# Reading a minibinder's interface with a blue copper protein

The target is a blue (type 1) copper domain-containing protein from Nitrosopumilus sp. b3.

Target sequence: MFVVSLLTIMQDVSAETFDIVIPVGSVDPKSPFHFIPSELTVSVGDKIRWINFDDVSHTATSGSFQGGPNGIFNSGLLENSEVFSYQTKSSDIGTLTYYCTLHPWMNGILCVGS

Starting binder: EEYDEEFVERLKKRIIKRAKKEAAKDGEPDFEIDEDLVDLFLKHFLMELLEKGLKEGDVEKELDEMEDAIVFWLRQQ

Predicted structure:
């Protein structure tokens, strides 16, 4: 019992917050930058924060354009300067794709480790 | 709940016509756009705008602002 409790406490203390920026000009499909970083590795329990600096509204929606939203997270429309946060769970372990529902060229990847 | 089907069809035809026009200007008159991708884009686009409560005239204005970008992207697929 105490060993399990110690491991749980250590995981909670180690949780971090990571930023993903949606830069100015992300709406342009010719831009090389849409989500920065476009691939992010985190641990279970970490928080991810999307910040929209672009002048156009965007979403961060788990799933893919081809497959549609998968229900893990969805920011809804983020206007300029708005922020969305998501805390990863153990069910997220593996690779999660996400995209902007309005702009199919905007894709990102989350790699969630235990 | 959803936009009228005839309105959605008009938006689809508008996008396809624009893509064919741009392809012809680039010397590709035989280019065929993937209409399933146009349908998929419109499903996403209209879902978001319906949630904002936008009416058909406002939807057309939103498309005006991004039509160049989506047509460019669709032609690359």
């Amino acid at each position: 019992m105490f060993v399990v409790s110690l491991l749980t406490i250590m995981q909670d203390v180690s949780a971090e917050t990571f930023d993903i920026v949606i830069p100015v000009g992300s709406v342009d499909p010719k831009s090389p930058f849409h989500f920065i970083p476009s691939e992010l590795t985190v641990s279970v329990g970490d928080k991810i924060r999307w910040i929209n600096f672009d002048d156009v509204s965007h979403t961060a929606t788990s799933g893919s354009f081809q497959g549609g939203p998968n229900g893990i997270f969805n920011s809804g429309l983020l206007e300029n300067s708005e922020v969305f946060s998501y805390q990863t769970k153990s069910s997220d372990i593996g690779t999660l794709t996400y995209y902007c529902t309005l702009h199919p060229w905007m894709n990102g990847i989350l790699c969630v480790g235990s | 709940e959803e936009y009228d089907e005839e309105f959605v069809e008009r938006l689809k035809k508008r996008i396809i016509k624009r893509a064919k026009k741009e392809a012809a200007k680039d010397g590709e008159p035989d280019f065929e756009i993937d209409e399933d991708l146009v349908d998929l884009f419109l499903k996403h686009f209209l879902m978001e705008l319906l949630e904002k409560g936008l009416k058909e005239g406002d939807v057309e204005k939103e498309l005006d602002e991004m039509e160049d970008a989506i047509v460019f992207w669709l032609r690359q697929q």

The 77-residue binder rests two helices against a surface made mostly of loops. Helix 2 runs past the target's Phe65, Tyr99, Thr101, Leu102 and Leu77, while helix 3 covers its Pro29, Lys30, His103, Pro104 and Trp105. Nothing here has been made or tested; all structures and binding effects are computed. Each mutant is built on and compared with the running best, initially the starting design.

## The middle of helix 2 and its neighbors

Q: Binder Glu48 hydrogen-bonds to target Thr101 and touches Leu102. Is Glu48 to Trp predicted to help or hurt binding?

A: It hurts, badly. Trp48 meets target Leu77 and Leu102 but loses the hydrogen bond, while binder Leu40 and Phe41 leave target Gln66 and Pro104. The bulky ring probably displaces the helix.

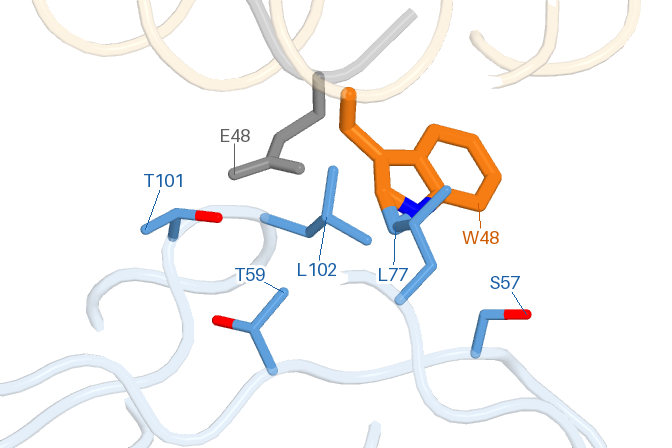
Glu48 to Trp near target Thr59, Leu77, Thr101 and Leu102, with the old side chain gray, the new one orange and target residues blue. Throughout, dashed lines are the polar contacts of just the one model drawn; the description keeps to bonds found in a majority of the models.

Q: Binder His44 hydrogen-bonds to target Phe65's backbone and touches Tyr99 and Thr101. Binder Met66 meets target His103, and Phe72 meets target Pro29 and Lys30. Would His44 to Glu, Met66 to Pro and Phe72 to Leu be worth keeping for predicted binding?

A: No, it declines sharply, and no reliable complex emerges. Proline may disrupt helix 3, but the three effects cannot be separated.

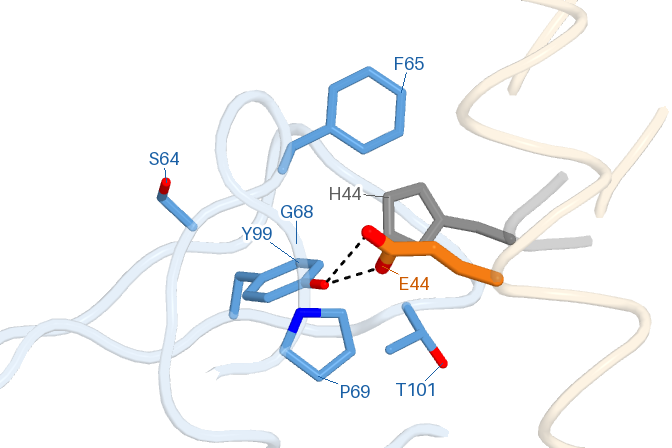
His44 to Glu near target Phe65, Tyr99 and Thr101.

Q: Binder His44 sits among target Phe65, Tyr99 and Thr101. Is the His44 to Trp mutant predicted to bind worse than the running best?

A: Yes, far worse, with no dependable placement on the target. The site is probably too tight for tryptophan.

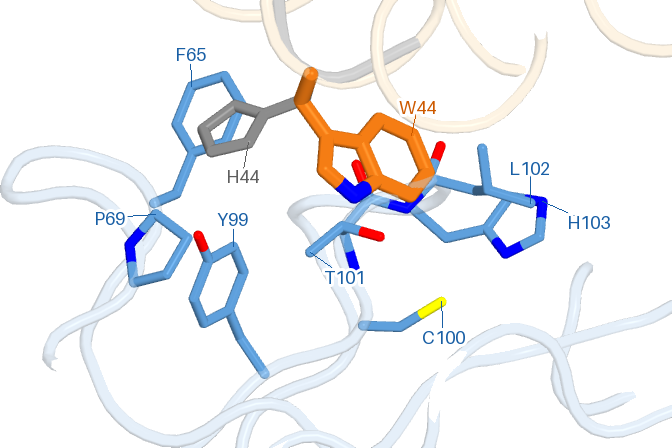
His44 to Trp, overlaid on the earlier design's pose, near target Phe65, Tyr99 and Thr101.

Q: Binder His44 and Glu48 hydrogen-bond to target Phe65 and Thr101 respectively, and Met66 touches target His103. Suppose someone swapped in His44 to Leu, Glu48 to Leu and Met66 to Trp. Would that upgrade predicted binding?

A: No, it is a steep downgrade, and the binding mode becomes uncertain. Leucine side chains cannot hydrogen-bond, though the bulk of Trp66 could also be responsible.

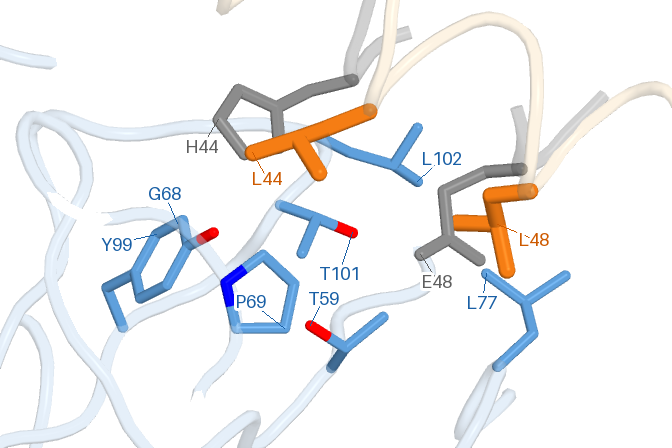
His44 to Leu and Glu48 to Leu near target Tyr99, Thr101 and Leu102.

## Helix 3 and a binder loop

Q: Binder Ile70 touches target Pro104, and Phe72 lies against target Pro29 and Lys30. Do Ile70 to Leu and Phe72 to Tyr help or hurt predicted binding?

A: They help, and both enter the running best. Leu70 meets target Trp105 instead, while Tyr72 keeps the old partners. Binder Leu37 gains target Phe65, and Glu48 trades packing against target Thr101 for Thr59 and Leu77. The helices may settle more comfortably, but neither mutation can be credited alone.

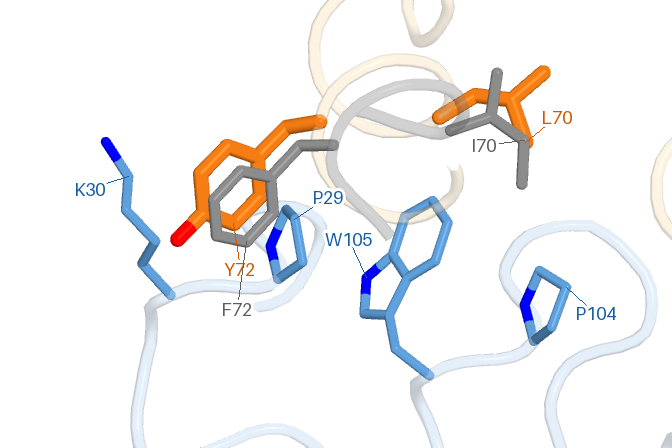
Phe72 to Tyr and Ile70 to Leu near target Pro29, Lys30, Pro104 and Trp105.

Q: Binder Ile33 lies in a loop without lasting target contact. Would Ile33 to Val be worth keeping for predicted binding?

A: Yes, binding is expected to improve, and Val33 is carried forward. It also stays clear of the target, and binder Trp73 loses a contact with target Pro29. The contacts do not explain the gain.

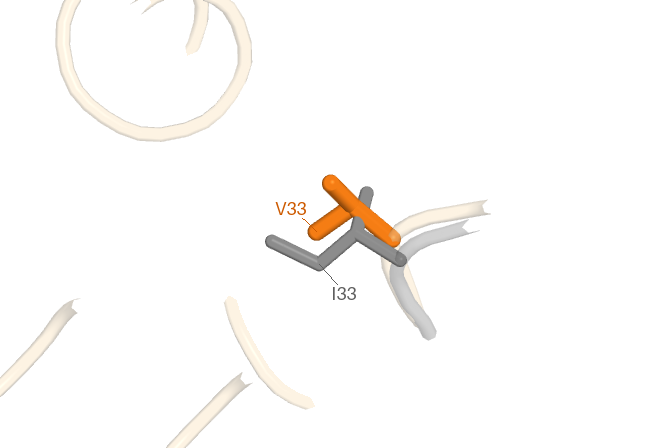
Ile33 to Val, with no target residue near enough to draw.

Q: Binder Glu62 grazes target Ser57, and Tyr72 rests against target Pro29 and Lys30. Is a mutant with Glu62 to Tyr and Tyr72 to Arg predicted to bind worse than the running best?

A: Yes, much worse, with no trustworthy pose. Arginine removes a ring and brings positive charge near target Lys30, a plausible but unisolated cause.

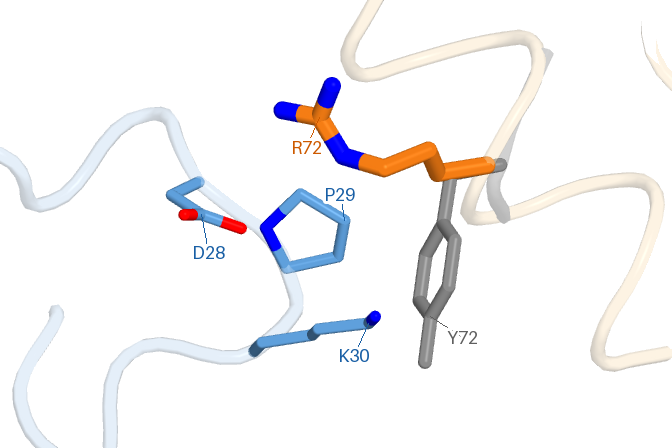
Tyr72 to Arg near target Asp28, Pro29 and Lys30.

## Nonpolar contacts along both helices

Q: Binder Leu40 touches target Phe65 and Gln66, and Leu49 touches target Leu77. Would swapping in Leu40 to Ile and Leu49 to Met upgrade predicted binding?

A: No, it is more of a wash, and neither is kept. Ile40 retains only target Phe65, and Met49 just brushes target Leu102. Binder Phe41 gains target Phe65, but Leu37, Phe45 and the His44 backbone bond give up contacts. Similar nonpolar side chains seem tolerable here.

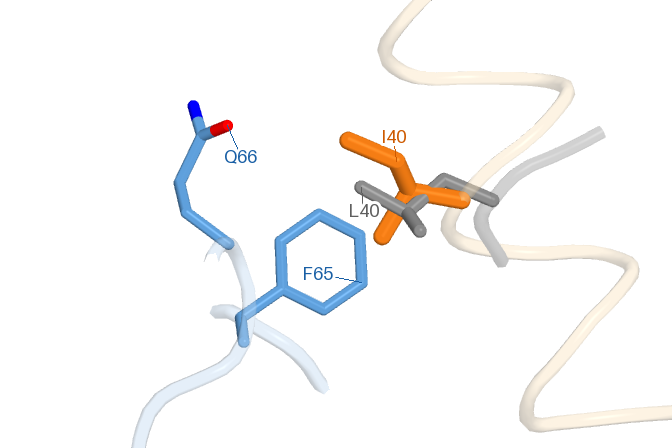
Leu40 to Ile near target Phe65 and Gln66.

Q: Binder Met47 meets target Pro69, Leu49 meets target Leu77, and Tyr72 meets target Pro29 and Lys30. Do Met47 to Ser, Leu49 to Trp and Tyr72 to Trp help or hurt predicted binding?

A: They hurt greatly, leaving no credible arrangement. Lost methionine packing or crowding by either tryptophan could be the cause.

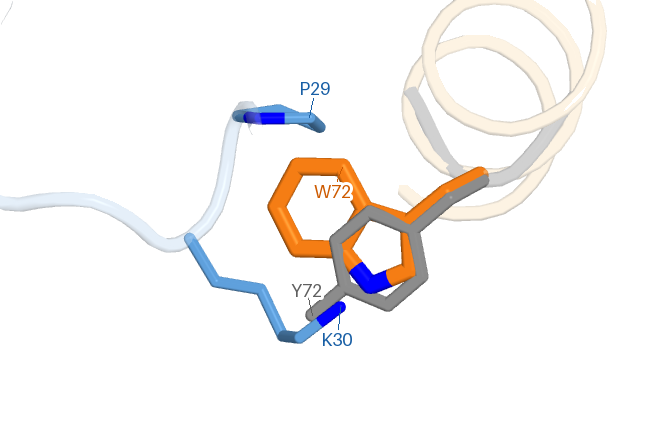
Tyr72 to Trp, overlaid on the earlier design's pose, near target Pro29 and Lys30.

Q: Binder Met66 touches target His103, Ala69 touches target Pro29 and Trp105, and Tyr72 covers target Pro29 and Lys30. Would Met66 to Ile, Ala69 to Glu and Tyr72 to Ser be worth keeping for predicted binding?

A: No, it falls steeply. Ile66 holds its partner and Glu69 adds target Val27, but Ser72 scarcely reaches its partners, and binder Leu37 leaves target Phe65. Losing the ring or crowding a charge against nonpolar residues may be costly.

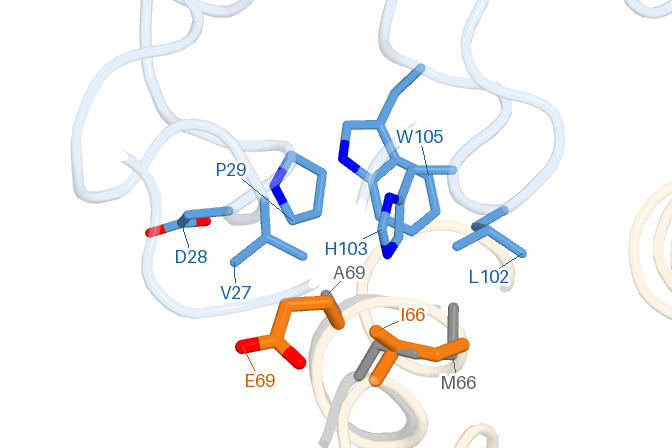
Ala69 to Glu and Met66 to Ile near target Val27, Pro29, His103 and Trp105.

Q: Binder Phe41 rests against target Pro104. Is the Phe41 to Leu mutant predicted to bind worse than the running best?

A: Yes, far worse. Leu41 touches target Phe65 instead. Aromatic faces stack well against proline, and leucine probably cannot replace that fit.

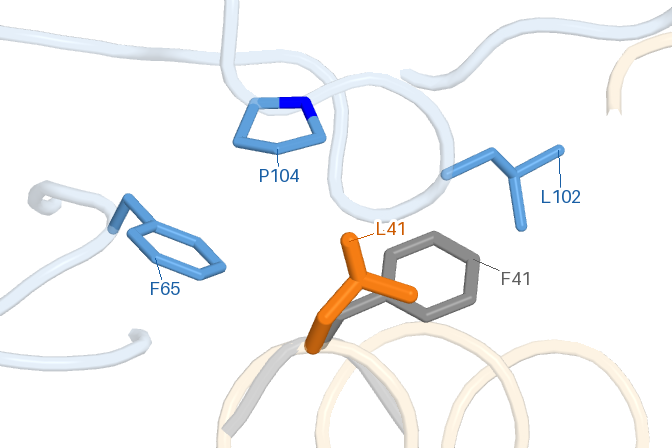
Phe41 to Leu near target Phe65, Leu102 and Pro104.

Q: Binder Tyr72 lies against target Pro29 and Lys30. Would swapping in Tyr72 to Leu alone upgrade predicted binding?

A: No, it is a major downgrade. Leu72 keeps both partners, and contacts even appear elsewhere, including a hydrogen bond from binder Glu48 to target Asn74. The contacts alone do not explain the drop; tyrosine's flat ring may cover this loop better.

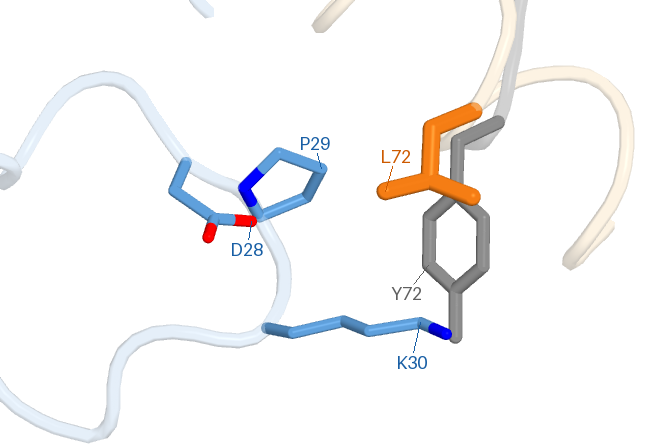
Tyr72 to Leu near target Asp28, Pro29 and Lys30.

Q: Binder Leu49 touches target Leu77. Does Leu49 to Arg help or hurt predicted binding?

A: It hurts severely, and the binder finds no convincing position. A charged group probably suits this greasy patch poorly.

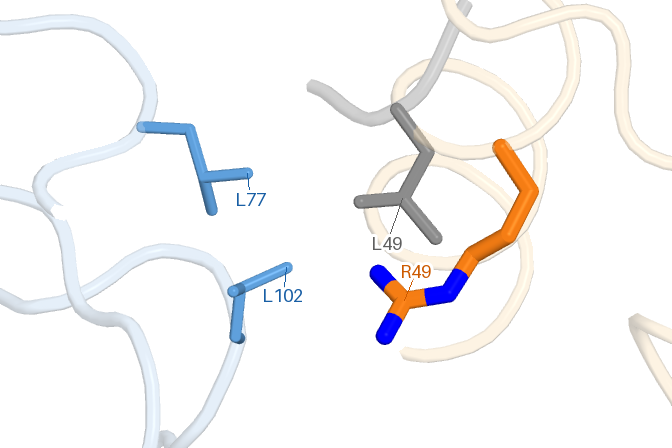
Leu49 to Arg near target Leu77 and Leu102.

## Around target Tyr99 and Val27

Q: Binder His44 now hydrogen-bonds to target Tyr99 and the Phe65 backbone, and touches Thr101. Would His44 to Asn be worth keeping for predicted binding?

A: Yes, it improves, and Asn44 joins the running best. It preserves these hydrogen bonds while releasing target Thr101. Binder Phe41 gains target Phe65, and Glu48 bonds to target Asn74. A compact amide probably provides the needed polarity with less crowding.

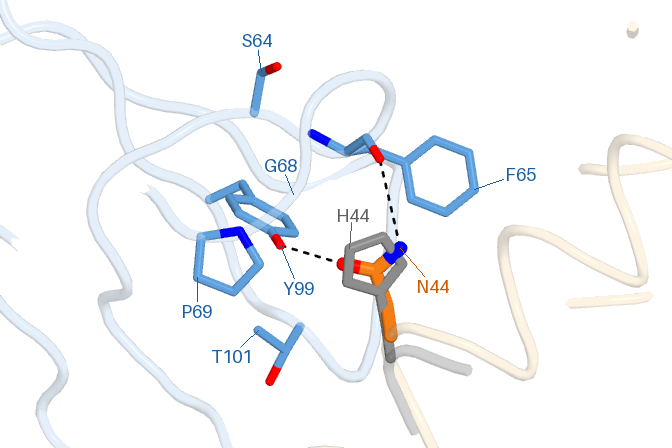
His44 to Asn near target Phe65, Tyr99 and Thr101.

Q: Binder Ala69 sits against target Pro29 and Trp105. Is the Ala69 to Ser mutant predicted to bind worse than the running best?

A: No, they are comparable, so the running best stands. Ser69 keeps both partners and hydrogen-bonds to target Val27's backbone, while binder Trp73 regains target Pro29. The bond may only repay the cost of removing water from the hydroxyl.

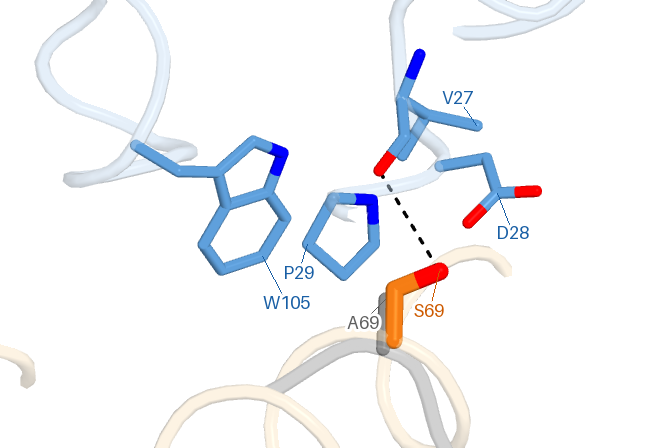
Ala69 to Ser near target Val27, Pro29 and Trp105.

Q: Binder Lys52 touches target Leu77, Ala69 touches target Pro29 and Trp105, and Arg75 has no stable target partner. Would swapping in Lys52 to Ala, Ala69 to Ser and Arg75 to Ile upgrade predicted binding?

A: Yes, and all three are carried forward. Ala52 still meets target Leu77, Ser69 again bonds to target Val27, and Ile75 stays off the target. Binder Leu54 gains target Leu77, and binder Glu65 gains target Val56. Since Ser69 alone made little difference, the benefit probably involves the other mutations, perhaps through closer packing around target Leu77.

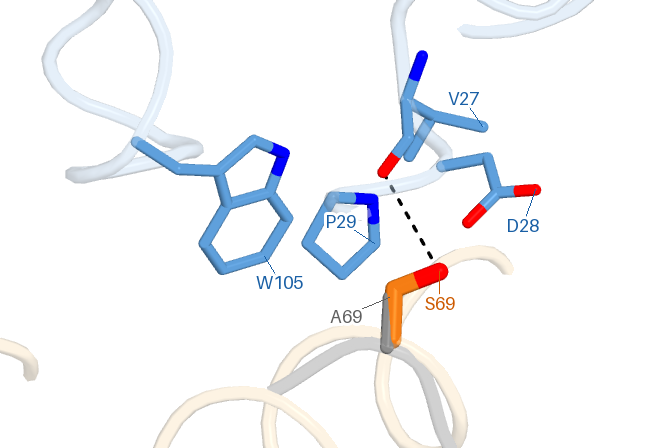
Ala69 to Ser near target Val27, Asp28, Pro29 and Trp105.

## Around target Leu77 and Phe65

Q: Binder Glu62 lightly brushes target Ser57 and Leu102. Does Glu62 to Tyr alone help or hurt predicted binding?

A: Neither, and it is not kept. Tyr62 meets target Leu77 and hydrogen-bonds to Glu79, but binder Leu54 loses that leucine, so the changes may cancel. This points toward Arg72 as the problem in their earlier pairing.

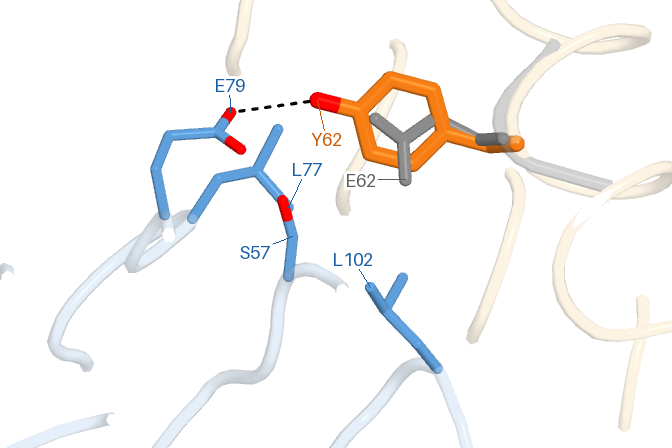
Glu62 to Tyr near target Ser57, Leu77, Glu79 and Leu102.

Q: Binder Leu37 touches target Phe65. Would Leu37 to Met be worth keeping for predicted binding?

A: Not especially; it barely changes, and Leu37 stays. Met37 makes the same contact, suggesting that either nonpolar chain serves.

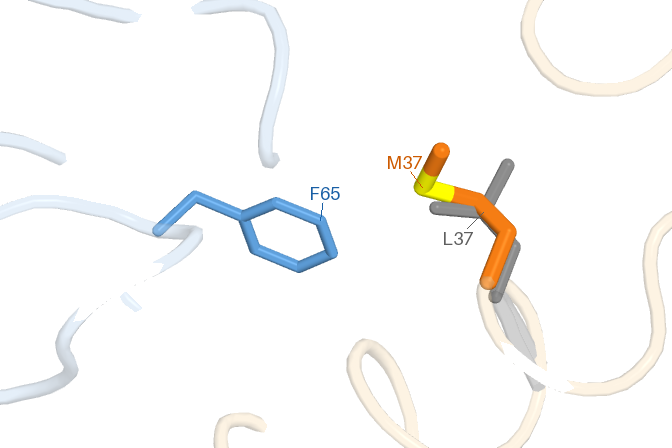
Leu37 to Met beside target Phe65.

Q: Binder Glu48 hydrogen-bonds to target Asn74 and Thr101 and touches Thr59 and Leu102. Binder Leu49 meets target Leu77 and Leu102, and Ser69 bonds to target Val27. Is a mutant with Glu48 to Asp, Leu49 to Val and Ser69 to Val predicted to bind worse than the running best?

A: Yes, worse, so none is kept. Asp48 retains its hydrogen bonds, but both it and Val49 lose target Leu102. Val69 adds target Asp28 and forfeits its bond, while binder Phe45 gains a backbone bond with target Thr101. Shorter reach may contribute, though no mutation is isolated.

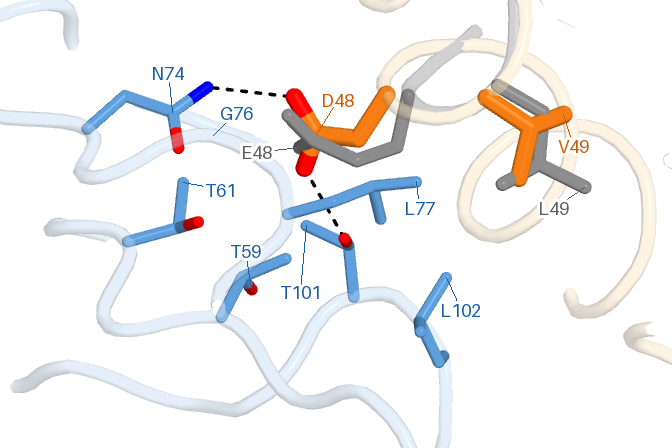
Glu48 to Asp and Leu49 to Val near target Asn74, Leu77, Thr101 and Leu102.

## What the target wants

The overall best carries Ile33 to Val, His44 to Asn, Lys52 to Ala, Ala69 to Ser, Ile70 to Leu, Phe72 to Tyr and Arg75 to Ile. It has a confidently modelled interface and is predicted to bind far better than the start.

Final binder: EEYDEEFVERLKKRIIKRAKKEAAKDGEPDFEVDEDLVDLFLKNFLMELLEAGLKEGDVEKELDEMEDSLVYWLIQQ

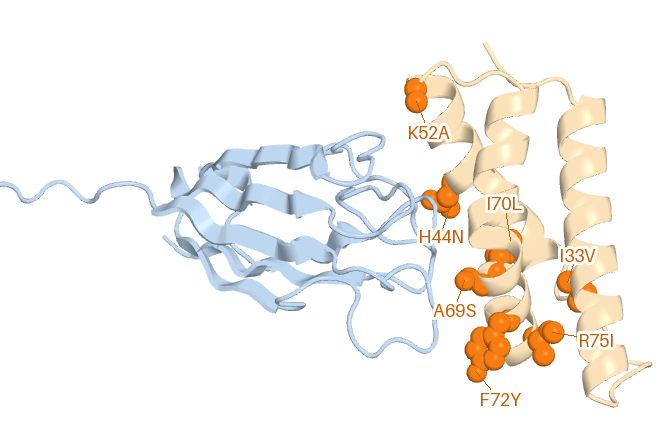
The whole final complex, with the target pale blue, the binder pale orange and side chains that differ from the start as orange spheres.

The predictions favor aromatic rings against the target's prolines: binder Phe41 at Pro104 and Tyr72 at Pro29. Binder Trp73, never varied, touches both. They also favor a polar middle on helix 2, with compact Asn44 bonding to target Tyr99 and Glu48 reaching target Asn74 and Thr101.

Around these, the favored design sets nonpolar Leu37 and Leu40 against target Phe65, and Phe45, Leu49, Ala52 and Leu54 over the target's Leu77 and Leu102 patch. Binder Leu70 and a small residue at 69, alanine or serine, suit target Trp105.

The predictions disfavor tryptophan at binder positions 44 or 48, arginine at 49, and leucine in place of the rings at 41 or 72. An added hydrogen bond or contact does not by itself improve predicted binding.